Binder mutations against a carboxyltransferase domain-containing protein

The target is the carboxyltransferase domain-containing protein from Alphaproteobacteria, possibly one domain of it: MSPENSPSSPVFLSAGDTALVIQYGEVVDVSINRMVRQLAHAVRQLDTPGIVDIVPTMRSLMIHYDPLSLTKQALIDAVQPLLYNLEELEENNRKWLIPVCYEGEFAPDIDEVSKTTNTTIDEIVRQHTLLELEVFMMGFLPGFPYIGLLPEVFDLPRRIEPRVYIPPRSISVAARQTTIYTINSPGGWHLIGRTPVDFYDADRDEPILVCAGDRIKFKSIPSSEFTEIEKGVKAGDYNLELE
The starting binder, a 71-residue minibinder: RWKVEQLLIARHKKSGKTYRFEYNADGKQSVTDDDGRPLSLDQISPDFVADVLFSDDWEVLEMTPRLYKED

Predicted starting complex, target first:
Amino acid sequence: MSPENSPSSPVFLSAGDTALVIQYGEVVDVSINRMVRQLAHAVRQLDTPGIVDIVPTMRSLMIHYDPLSLTKQALIDAVQPLLYNLEELEENNRKWLIPVCYEGEFAPDIDEVSKTTNTTIDEIVRQHTLLELEVFMMGFLPGFPYIGLLPEVFDLPRRIEPRVYIPPRSISVAARQTTIYTINSPGGWHLIGRTPVDFYDADRDEPILVCAGDRIKFKSIPSSEFTEIEKGVKAGDYNLELE
Amino acid sequence: RWKVEQLLIARHKKSGKTYRFEYNADGKQSVTDDDGRPLSLDQISPDFVADVLFSDDWEVLEMTPRLYKED
Repeated sequence: MSPENSPSSPVFLSAGDTALVIQYGEVVDVSINRMVRQLAHAVRQLDTPGIVDIVPTMRSLMIHYDPLSLTKQALIDAVQPLLYNLEELEENNRKWLIPVCYEGEFAPDIDEVSKTTNTTIDEIVRQHTLLELEVFMMGFLPGFPYIGLLPEVFDLPRRIEPRVYIPPRSISVAARQTTIYTINSPGGWHLIGRTPVDFYDADRDEPILVCAGDRIKFKSIPSSEFTEIEKGVKAGDYNLELE
Repeated sequence: RWKVEQLLIARHKKSGKTYRFEYNADGKQSVTDDDGRPLSLDQISPDFVADVLFSDDWEVLEMTPRLYKED
């Protein structure tokens, strides 16, 4: 029967005559976003004739279908059982261990973050590397992931004065999220480190490293190791997967 | 060498206006509203995109990467 209200009770909504929306909630939540992605995977596995496209968002799944091949009710009937059995719908999420240097020129905002949060730099680094995090969504720029949620110490607003230019591979934090800038861009998130890893490389066999649902854990490295790892990553000799 | 294209379509809930964010194969970025009017670059920064993706004020309608090799 229908589960209780928020946050685990999705609703079915129509979008015109050709799309069904399964909406989980109105707020961003790691568990809601994970359920959306799990449902998208489960619907893809059905391979139901008449489904045209499956569009996951942060808190909803939109399914486009051909009403000449598949009725709305038949689609609902196929999807509804999946809502209650989302465990183990995908057996292997990729896991990445990403080296980050939090020292010197690689971390221009870490002293400011330390002061603002009343937290030592060592503790900031410990907390940034503490959890196995999740890629919520890929952003607009190539290979740009939104990753979270970080511990509460990282519940920071953006910098008052954003940078006009952020170096690629900069590691940044704001609002309990973290990301890696993949190309030059402006931005106001706090730069606390840099990785020798390219999350986007047009010359690589797989140009985009991560995708939504991947798991990320950060590893602190000294600056002396940064250059060595950078060379290894570029040569294909460095293993980034924890798996 | 890979080419990357990205399309993000999102609606601002209160105004009902829909915005089309594009990253094309040449690396150029654009944002257009539903009247076809281009918007300033400030509206396509990663900070603004983060607001679109995570704020309750917006609804993401489409997020489509496209990867291909020339030829």

In what follows, every structure and every binding outcome is inferred by computation; none has been observed in an experiment.

1. Q: True or false: the mutant with glutamine 6 to glutamate and proline 65 to lysine is predicted to bind the target less tightly than the template, meaning the best design so far (here, the starting one).
A: False; it is predicted to bind more tightly, and it becomes the template. Both residues sit on binder strands. Gln6 packs on the target's Phe140; Glu6 keeps that contact, adds Leu141, and its side chain hydrogen-bonds to the Leu141 backbone. Pro65 has no steady contact, whereas the Lys65 side chain hydrogen-bonds to the backbone of the target's Gly139. The new polar contacts probably help, but the two mutations come together, so neither can take the credit.

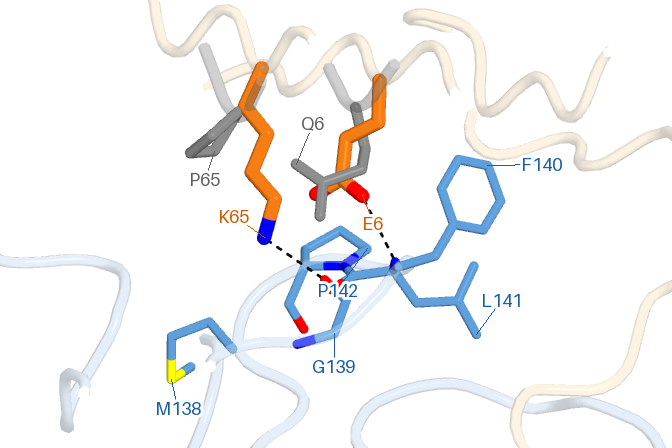
Close-up of glutamine 6 to glutamate and proline 65 to lysine, with the old side chains gray, the new ones orange and the target's residues, including Gly139, Phe140 and Leu141, blue. In every panel, a dashed line is a polar contact in that particular model; the discussion ignores those that don't recur across predictions.

2. Q: Is the mutant with arginine 1 to glutamate, leucine 8 to serine and leucine 61 to phenylalanine predicted to bind the target more strongly?
A: No, it is predicted to bind far more weakly, and the template stays. In the template, Arg1, in a loop, packs on the target's Ala202 and forms a salt bridge with Asp203. Leu8, on a strand, packs on Phe140, and Leu61, on another strand, only grazes Ala15 and Met62. The mutant yields no dependable modelled complex, so its new contacts cannot be read. One plausible factor is charge, since Glu1 would be negative like Asp203, but the three mutations are not separated.

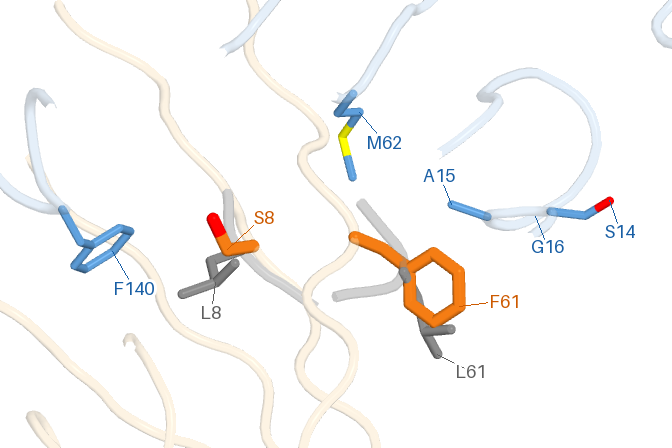
Close-up of leucine 61 to phenylalanine and leucine 8 to serine, the mutant laid onto the earlier design's pose, with target residues Ala15, Met62 and Phe140 among those drawn.

3. Q: Is the predicted effect on affinity of glutamine 29 to isoleucine with serine 45 to lysine positive, negative, or null?
A: Null; predicted binding is about the same, and the template stays. Gln29, on a strand, packs on the target's Leu141. Ile29 keeps that contact and adds Ile183 and Ser185. In a loop, Ser45 packs on the target's Pro186, and Lys45 loses that contact. Nearby, binder Ala50 gains a backbone hydrogen bond to Tyr146, while binder Pro46 loses its own bond to Tyr146 and its packing on Leu141 and Phe144. The gains and losses may roughly cancel.

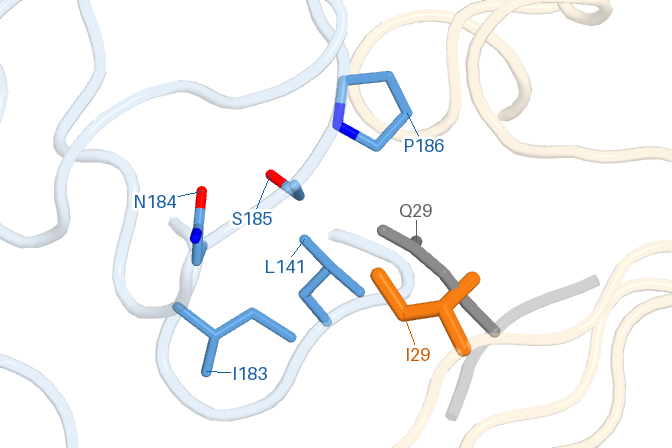
Close-up of glutamine 29 to isoleucine, with target residues Leu141, Ile183 and Ser185 among those drawn.

4. Q: True or false: the mutant with glutamate 22 to arginine, aspartate 47 to glutamate and serine 55 to glutamate is predicted to bind the target less tightly than the template.
A: False; predicted binding is roughly equal, and the template stays. Asp47 sits in a loop, packed among the target's Arg158, Gly187, Gly188 and Trp189, with hydrogen bonds to several of them and to Tyr181. Glu47 keeps its hold on Tyr181 and Trp189 but loses its hydrogen bonds to Arg158 and Gly188. On a strand, residue 22 grazes Phe140 before and after; in a loop, residue 55 likewise grazes Arg59. Glutamate preserves aspartate's negative charge, which may be why the swap at 47 is tolerated.

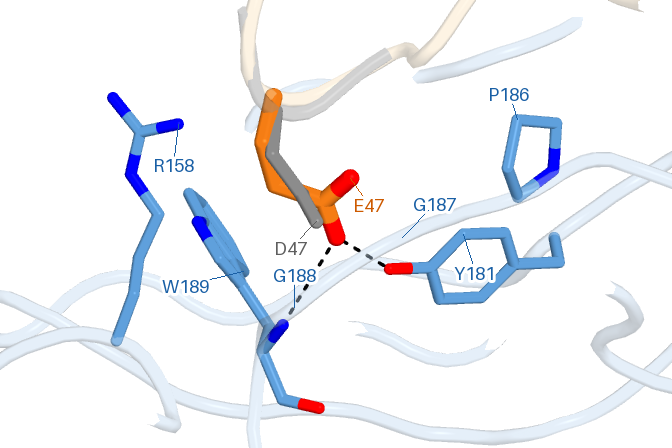
Close-up of aspartate 47 to glutamate, with target residues Arg158, Tyr181 and Trp189 among those drawn.

5. Q: Is the mutant with glutamate 6 to arginine and aspartate 47 to phenylalanine predicted to bind the target more strongly?
A: No, it appears comparable in the prediction, and the template stays. Arg6 still packs on the target's Phe140, but its side chain now hydrogen-bonds to the Phe140 backbone instead of that of Leu141. Phe47 loses every steady contact that Asp47 had in its loop. Elsewhere, binder Gln29 gains packing on Ile183 and a side-chain hydrogen bond to the Asn184 backbone, and binder Phe48 gains Pro186. These gains may offset the loss at 47.

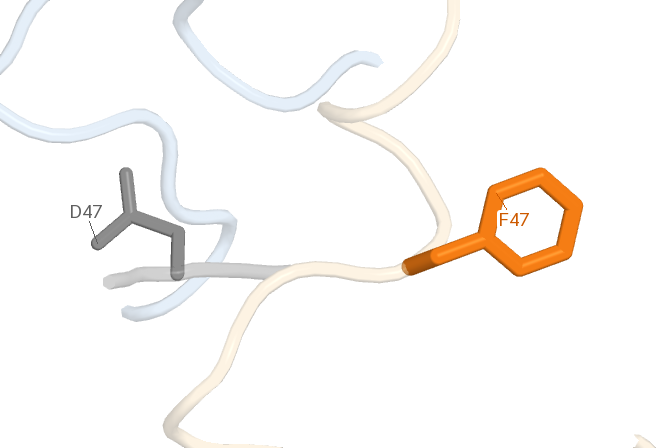
Close-up of aspartate 47 to phenylalanine, the earlier binder laid onto the new pose, with no target residue close enough to be drawn.

6. Q: Is the predicted effect on affinity of phenylalanine 21 to lysine with proline 46 to leucine positive, negative, or null?
A: Null; predicted binding is about the same, and the template stays. On its strand, Phe21 packs on the target's Phe140; Lys21 gives up that packing, but its side chain hydrogen-bonds to the Phe140 backbone. In the loop, Leu46 keeps Phe144 and Tyr181 but loses Leu141, Ser185 and the backbone hydrogen bond to Tyr146. Binder Asp47 meanwhile gains a salt bridge with Arg158. That pairing of opposite charges may help make up for what is lost.

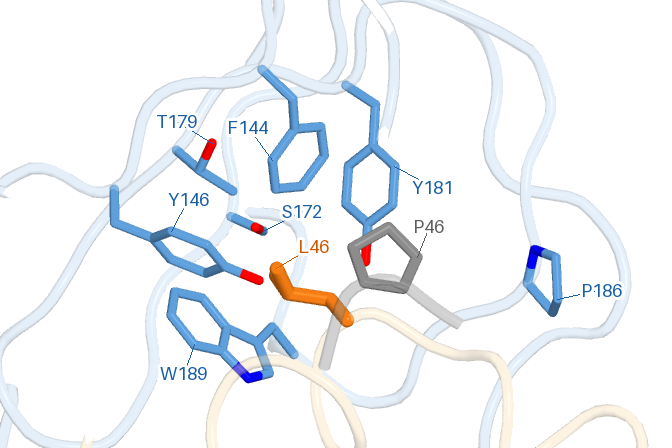
Close-up of proline 46 to leucine, with target residues Phe144, Tyr146 and Tyr181 among those drawn.

7. Q: True or false: the mutant with tyrosine 23 to arginine and glutamine 29 to phenylalanine is predicted to bind the target less tightly than the template.
A: True, it is predicted to bind far less tightly, and the template stays. Both residues lie on strands. Tyr23 packs on the target's Phe140, Leu141, Pro142 and Ile183, and Gln29 packs on Leu141. No trustworthy pose is modelled for the mutant, so the replacement contacts are unknown. A likely factor is that arginine brings a positive charge into a largely nonpolar patch, though Phe29 may also contribute.

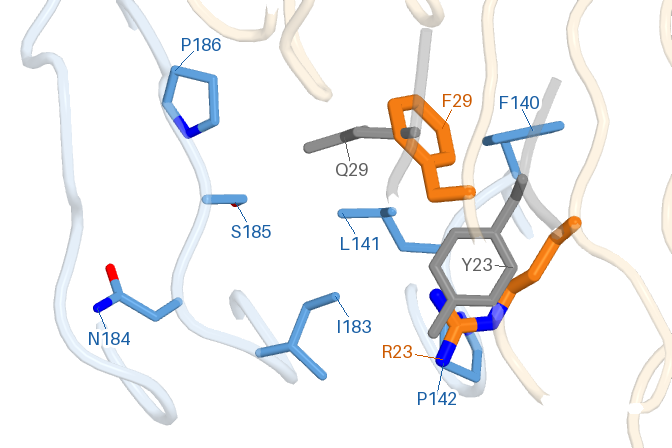
Close-up of tyrosine 23 to arginine and glutamine 29 to phenylalanine, with target residues Phe140, Leu141, Pro142 and Ile183 among those drawn.

8. Q: Is the mutant with glutamate 6 to asparagine, glutamine 29 to isoleucine and phenylalanine 48 to glycine predicted to bind the target more strongly?
A: Yes, it is predicted to bind more strongly, and it becomes the template. Asn6 packs on the target's Phe140 and its side chain hydrogen-bonds to the backbone there, giving up Leu141. Ile29 keeps Leu141. In the loop, Phe48 grazes Arg158, while Gly48 grazes Pro186 and Gly187. Binder Asp47 gains a salt bridge with Arg158, and binder Ala50 gains Phe144 and a backbone hydrogen bond to Tyr146. The new charge pair may contribute, but the three mutations are not separated.

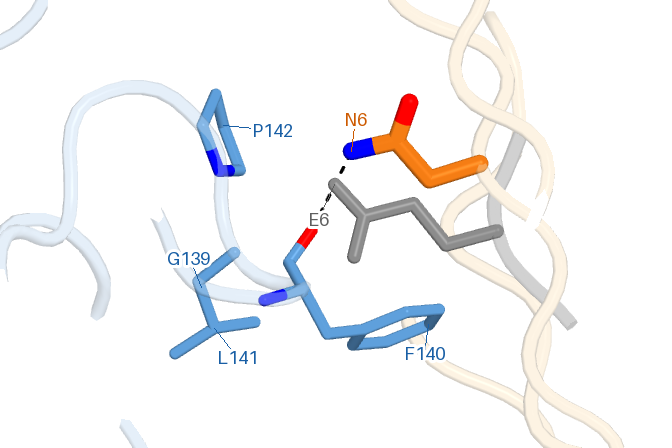
Close-up of glutamate 6 to asparagine, with target residues Gly139, Phe140, Leu141 and Pro142 drawn.

9. Q: Is the predicted effect on affinity of glycine 48 to serine with alanine 50 to proline positive, negative, or null?
A: Null; predicted binding is about the same, and the template stays. Ser48, in the loop, grazes the target's Pro186 and Gly187 as Gly48 does, and now Gly188 too. Pro50, on the helix, keeps both the packing on Phe144 and the backbone hydrogen bond to Tyr146. The one listed loss is binder Phe54's contact with Ala175. With so little changed at the interface, a level result is unsurprising.

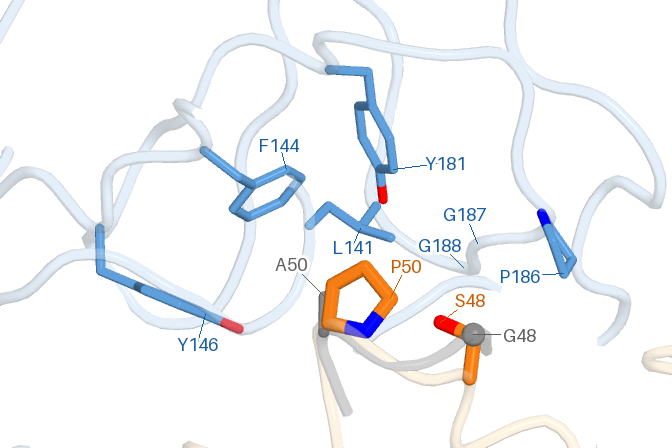
Close-up of alanine 50 to proline and glycine 48 to serine, with target residues Phe144, Tyr146, Pro186 and Gly187 among those drawn.

10. Q: True or false: the mutant with isoleucine 29 to leucine and leucine 41 to proline is predicted to bind the target less tightly than the template.
A: False; predicted binding is roughly equal, and the template stays. Ile29 packs on the target's Leu141, whereas Leu29 merely grazes Phe140. In a loop, Pro41 packs on Pro186 just as Leu41 does. On the helix, binder Phe54 trades Ala175 for Met137. Both mutations swap one nonpolar side chain for another, which may explain why so little changes.

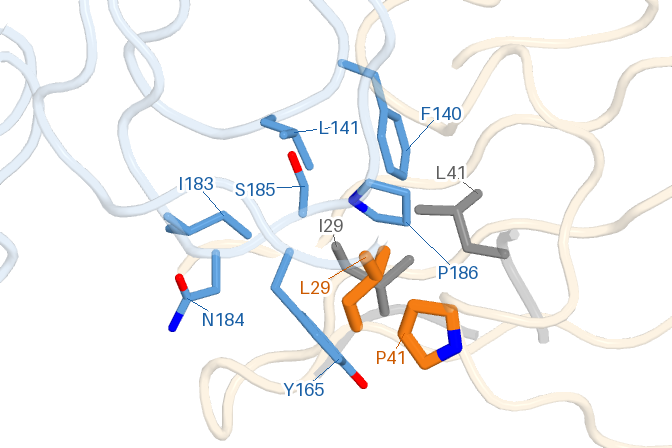
Close-up of isoleucine 29 to leucine and leucine 41 to proline, with target residues Phe140, Leu141 and Pro186 among those drawn.

11. Q: Is the mutant with arginine 1 to histidine, glutamate 22 to lysine and isoleucine 29 to lysine predicted to bind the target more strongly?
A: No, it is predicted to bind far more weakly, and the template stays. Arg1 packs on the target's Ala202 and pairs with Asp203; His1 only grazes the two. Lys22 grazes Phe140 as Glu22 does. Lys29 keeps Leu141 and adds a side-chain hydrogen bond to the Asn184 backbone, so its contacts show no loss. The missing salt bridge at position 1 is the clearest candidate, but the mutations arrive together and the cause stays uncertain.

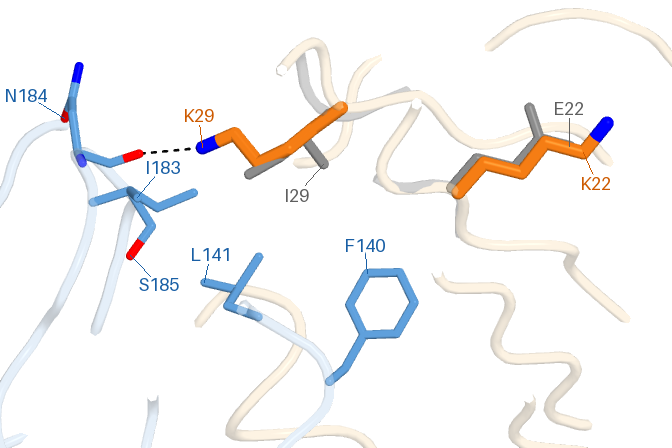
Close-up of isoleucine 29 to lysine and glutamate 22 to lysine, with target residues Phe140, Leu141 and Asn184 among those drawn.

12. Q: Is the predicted effect on affinity of aspartate 51 to tyrosine with leucine 61 to arginine positive, negative, or null?
A: Null; predicted binding is about the same, and the template stays. On the helix, Asp51 forms a salt bridge with the target's Arg158; Tyr51 loses it but packs on the same residue. On a strand, Leu61 grazes Ala15, Ala19, Met62 and His64, while Arg61 makes a backbone hydrogen bond to His64. The new contacts may compensate for the lost charge pair.

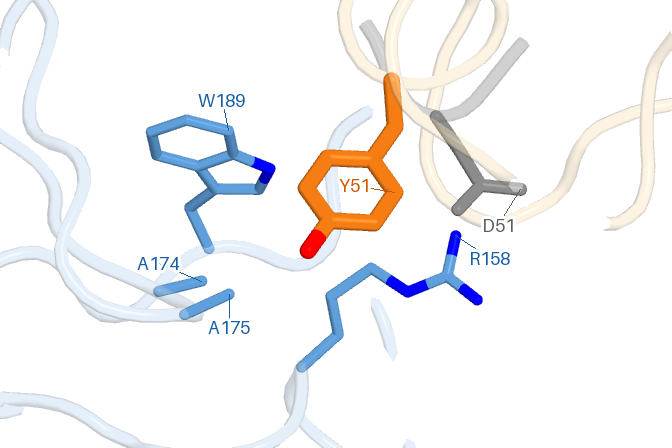
Close-up of aspartate 51 to tyrosine, with target residues Arg158, Ala175 and Trp189 among those drawn.

13. Q: True or false: the mutant with leucine 8 to methionine, phenylalanine 21 to methionine and tyrosine 23 to arginine is predicted to bind the target less tightly than the template.
A: True, it is predicted to bind far less tightly, and the template stays. All three strand residues pack on the target's Phe140, and Tyr23 also reaches Pro142 and Ile183. The mutant's modelled pose is too uncertain to show what replaces these contacts. Arginine 23 also appears in the badly weakened mutant of trial 7, so its charge among nonpolar neighbors is a reasonable suspect, though not an isolated one.

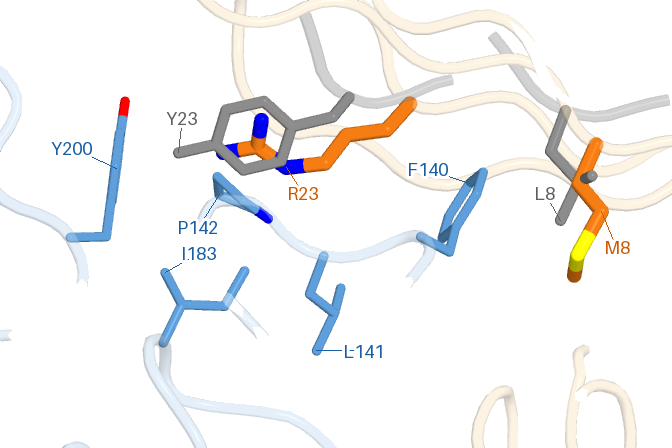
Close-up of tyrosine 23 to arginine and leucine 8 to methionine, with target residues Phe140, Pro142 and Ile183 among those drawn.

14. Q: Is the mutant with tyrosine 23 to isoleucine and aspartate 56 to lysine predicted to bind the target more strongly?
A: No, it appears comparable in the prediction, and the template stays. Ile23 keeps the target's Phe140 and gains Leu141, but loses Pro142 and Ile183. In a loop, Asp56 pairs with Arg59 while lying near the like-charged Glu26; Lys56 pairs with Glu26 instead. Binder Ala50 loses Phe144 and its bond to Tyr146. Ile23 remains nonpolar, which may be why it is tolerated.

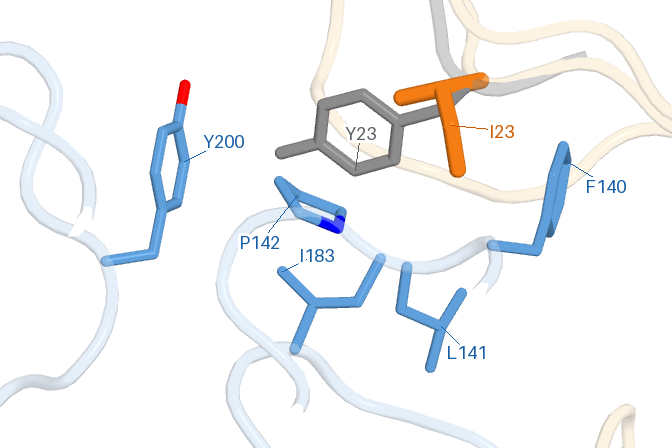
Close-up of tyrosine 23 to isoleucine, with target residues Phe140, Leu141, Pro142 and Ile183 among those drawn.

15. Q: Is the predicted effect on affinity of valine 4 to phenylalanine with leucine 53 to methionine positive, negative, or null?
A: Positive; it is predicted to bind more tightly, and it becomes the template. Val4, on a strand, packs on the target's Pro142 and Tyr200; Phe4 keeps both and adds Leu141 and Ile208. On the helix, Met53 keeps Met137, Gly139 and Tyr146 but loses Phe140. The larger nonpolar surface of Phe4 may help, but the share of each mutation is unknown.

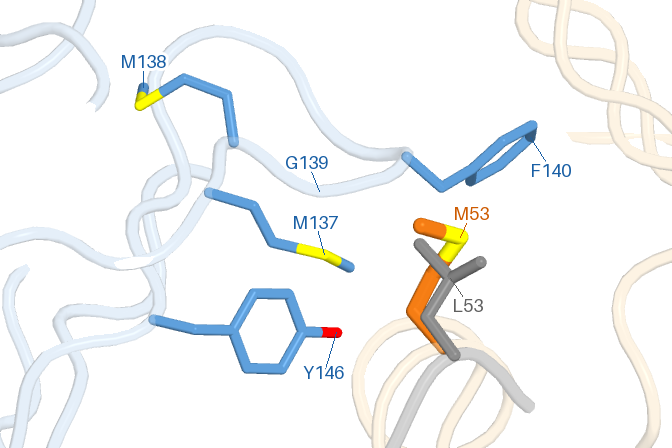
Close-up of leucine 53 to methionine, with target residues Met137, Gly139, Phe140 and Tyr146 among those drawn.

16. Q: True or false: the mutant with isoleucine 29 to leucine and leucine 61 to phenylalanine is predicted to bind the target less tightly than the template.
A: True, it is predicted to bind far less tightly, and the template stays. Leu29 keeps the target's Phe140 and Leu141. Phe61 packs on Ala15 but loses the backbone hydrogen bond to His64 that Leu61 makes. Leucine 29 appears in the comparable mutant of trial 10, so suspicion falls more on the bulkier Phe61, without proof.

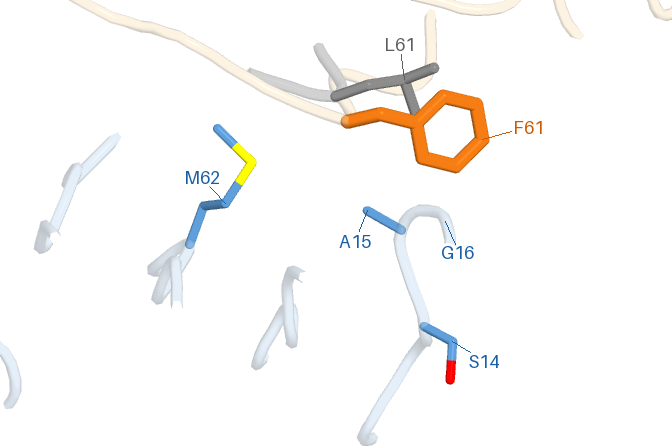
Close-up of leucine 61 to phenylalanine, with target residues Ala15 and Met62 among those drawn.

17. Q: Is the mutant with phenylalanine 4 to alanine and phenylalanine 54 to valine predicted to bind the target more strongly?
A: Yes, it is predicted to bind more strongly, and it becomes the template. Ala4 keeps only the target's Pro142, losing Leu141, Tyr200 and Ile208. On the helix, Val54 keeps Tyr146 and Trp189 but loses Met58, Ala175 and Gln177. Elsewhere, binder Met63 gains Phe140, and the Lys65 side chain gains a hydrogen bond to the Met138 backbone. These gains look small beside the losses, so the contacts do not really explain the result.

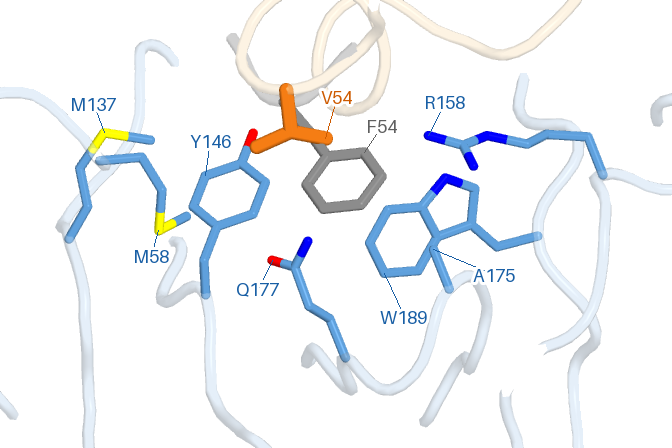
Close-up of phenylalanine 54 to valine, with target residues Met58, Tyr146, Ala175 and Trp189 among those drawn.

18. Q: Is the predicted effect on affinity of leucine 8 to tyrosine with lysine 65 to tyrosine positive, negative, or null?
A: Negative, and strongly so in the prediction; the template stays. Tyr8 still packs on the target's Phe140. Tyr65 packs on Val55 and Gly139 and keeps a side-chain hydrogen bond to the Met138 backbone, but loses the one to Gly139. Binder Met53 and Met63 both lose Phe140. Tyrosine also lacks lysine's positive charge, yet the listed contacts do not account for so large a drop.

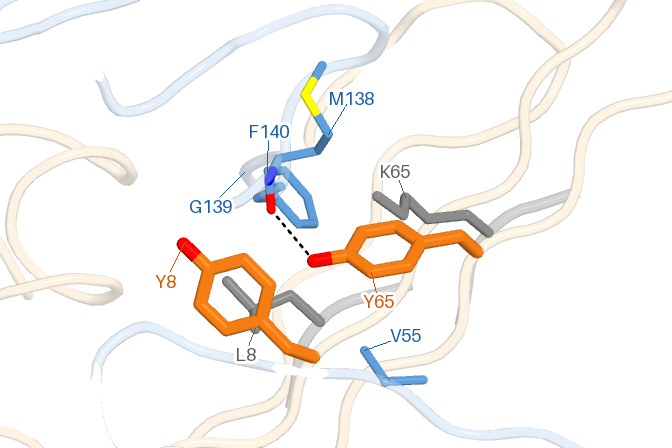
Close-up of lysine 65 to tyrosine and leucine 8 to tyrosine, with target residues Val55, Met138, Gly139 and Phe140 drawn.

The overall best is therefore the mutant from trial 17, predicted to bind far more tightly than the starting design. It differs by Ala4, Asn6, Ile29, Gly48, Met53, Val54 and Lys65: RWKAENLLIARHKKSGKTYRFEYNADGKISVTDDDGRPLSLDQISPDGVADVMVSDDWEVLEMTKRLYKED

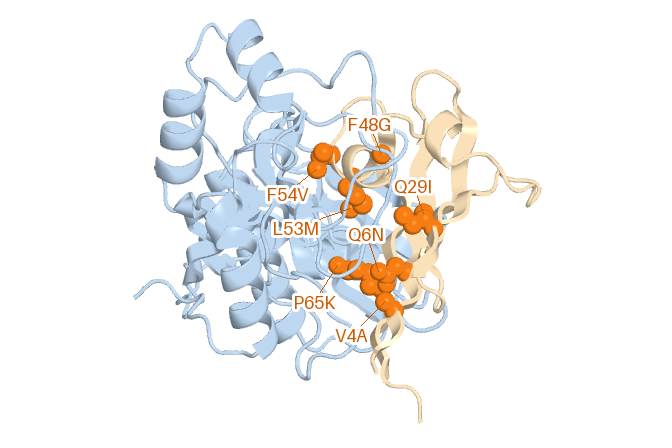
The whole final complex, with the target pale blue, the binder pale orange and the side chains that differ from the start shown as orange spheres.

What this target wants, as far as the predictions go, is a binder built around its Phe140. Position 23 favors a nonpolar or aromatic side chain: tyrosine and isoleucine serve, while arginine appears only in badly weakened mutants. Leucine is the safe choice at 8, since serine, methionine and tyrosine all come with large losses, though never alone. Position 6 suits a polar side chain that can reach the target's backbone, and lysine at 65 does the same near Met138 and Gly139. Isoleucine at 29 sits well against Leu141.

At the edges, charge matters. Arginine at 1 pairs with Asp203, and both mutants that replace it fare much worse, in mixed company. Aspartate at 51 pairs with Arg158, though tyrosine is tolerated there. Aspartate at 47 makes many contacts, yet its replacements come out level, so it looks useful rather than essential.

The predictions favor avoiding phenylalanine at 61, which appears in two badly weakened mutants, whereas arginine there is tolerated. Position 4 remains open: phenylalanine and then alanine each arrive with a gain, always beside a helix mutation. Methionine at 53 and valine at 54 belong to those same pairs, so their own worth is unsettled. More contact does not always mean tighter predicted binding.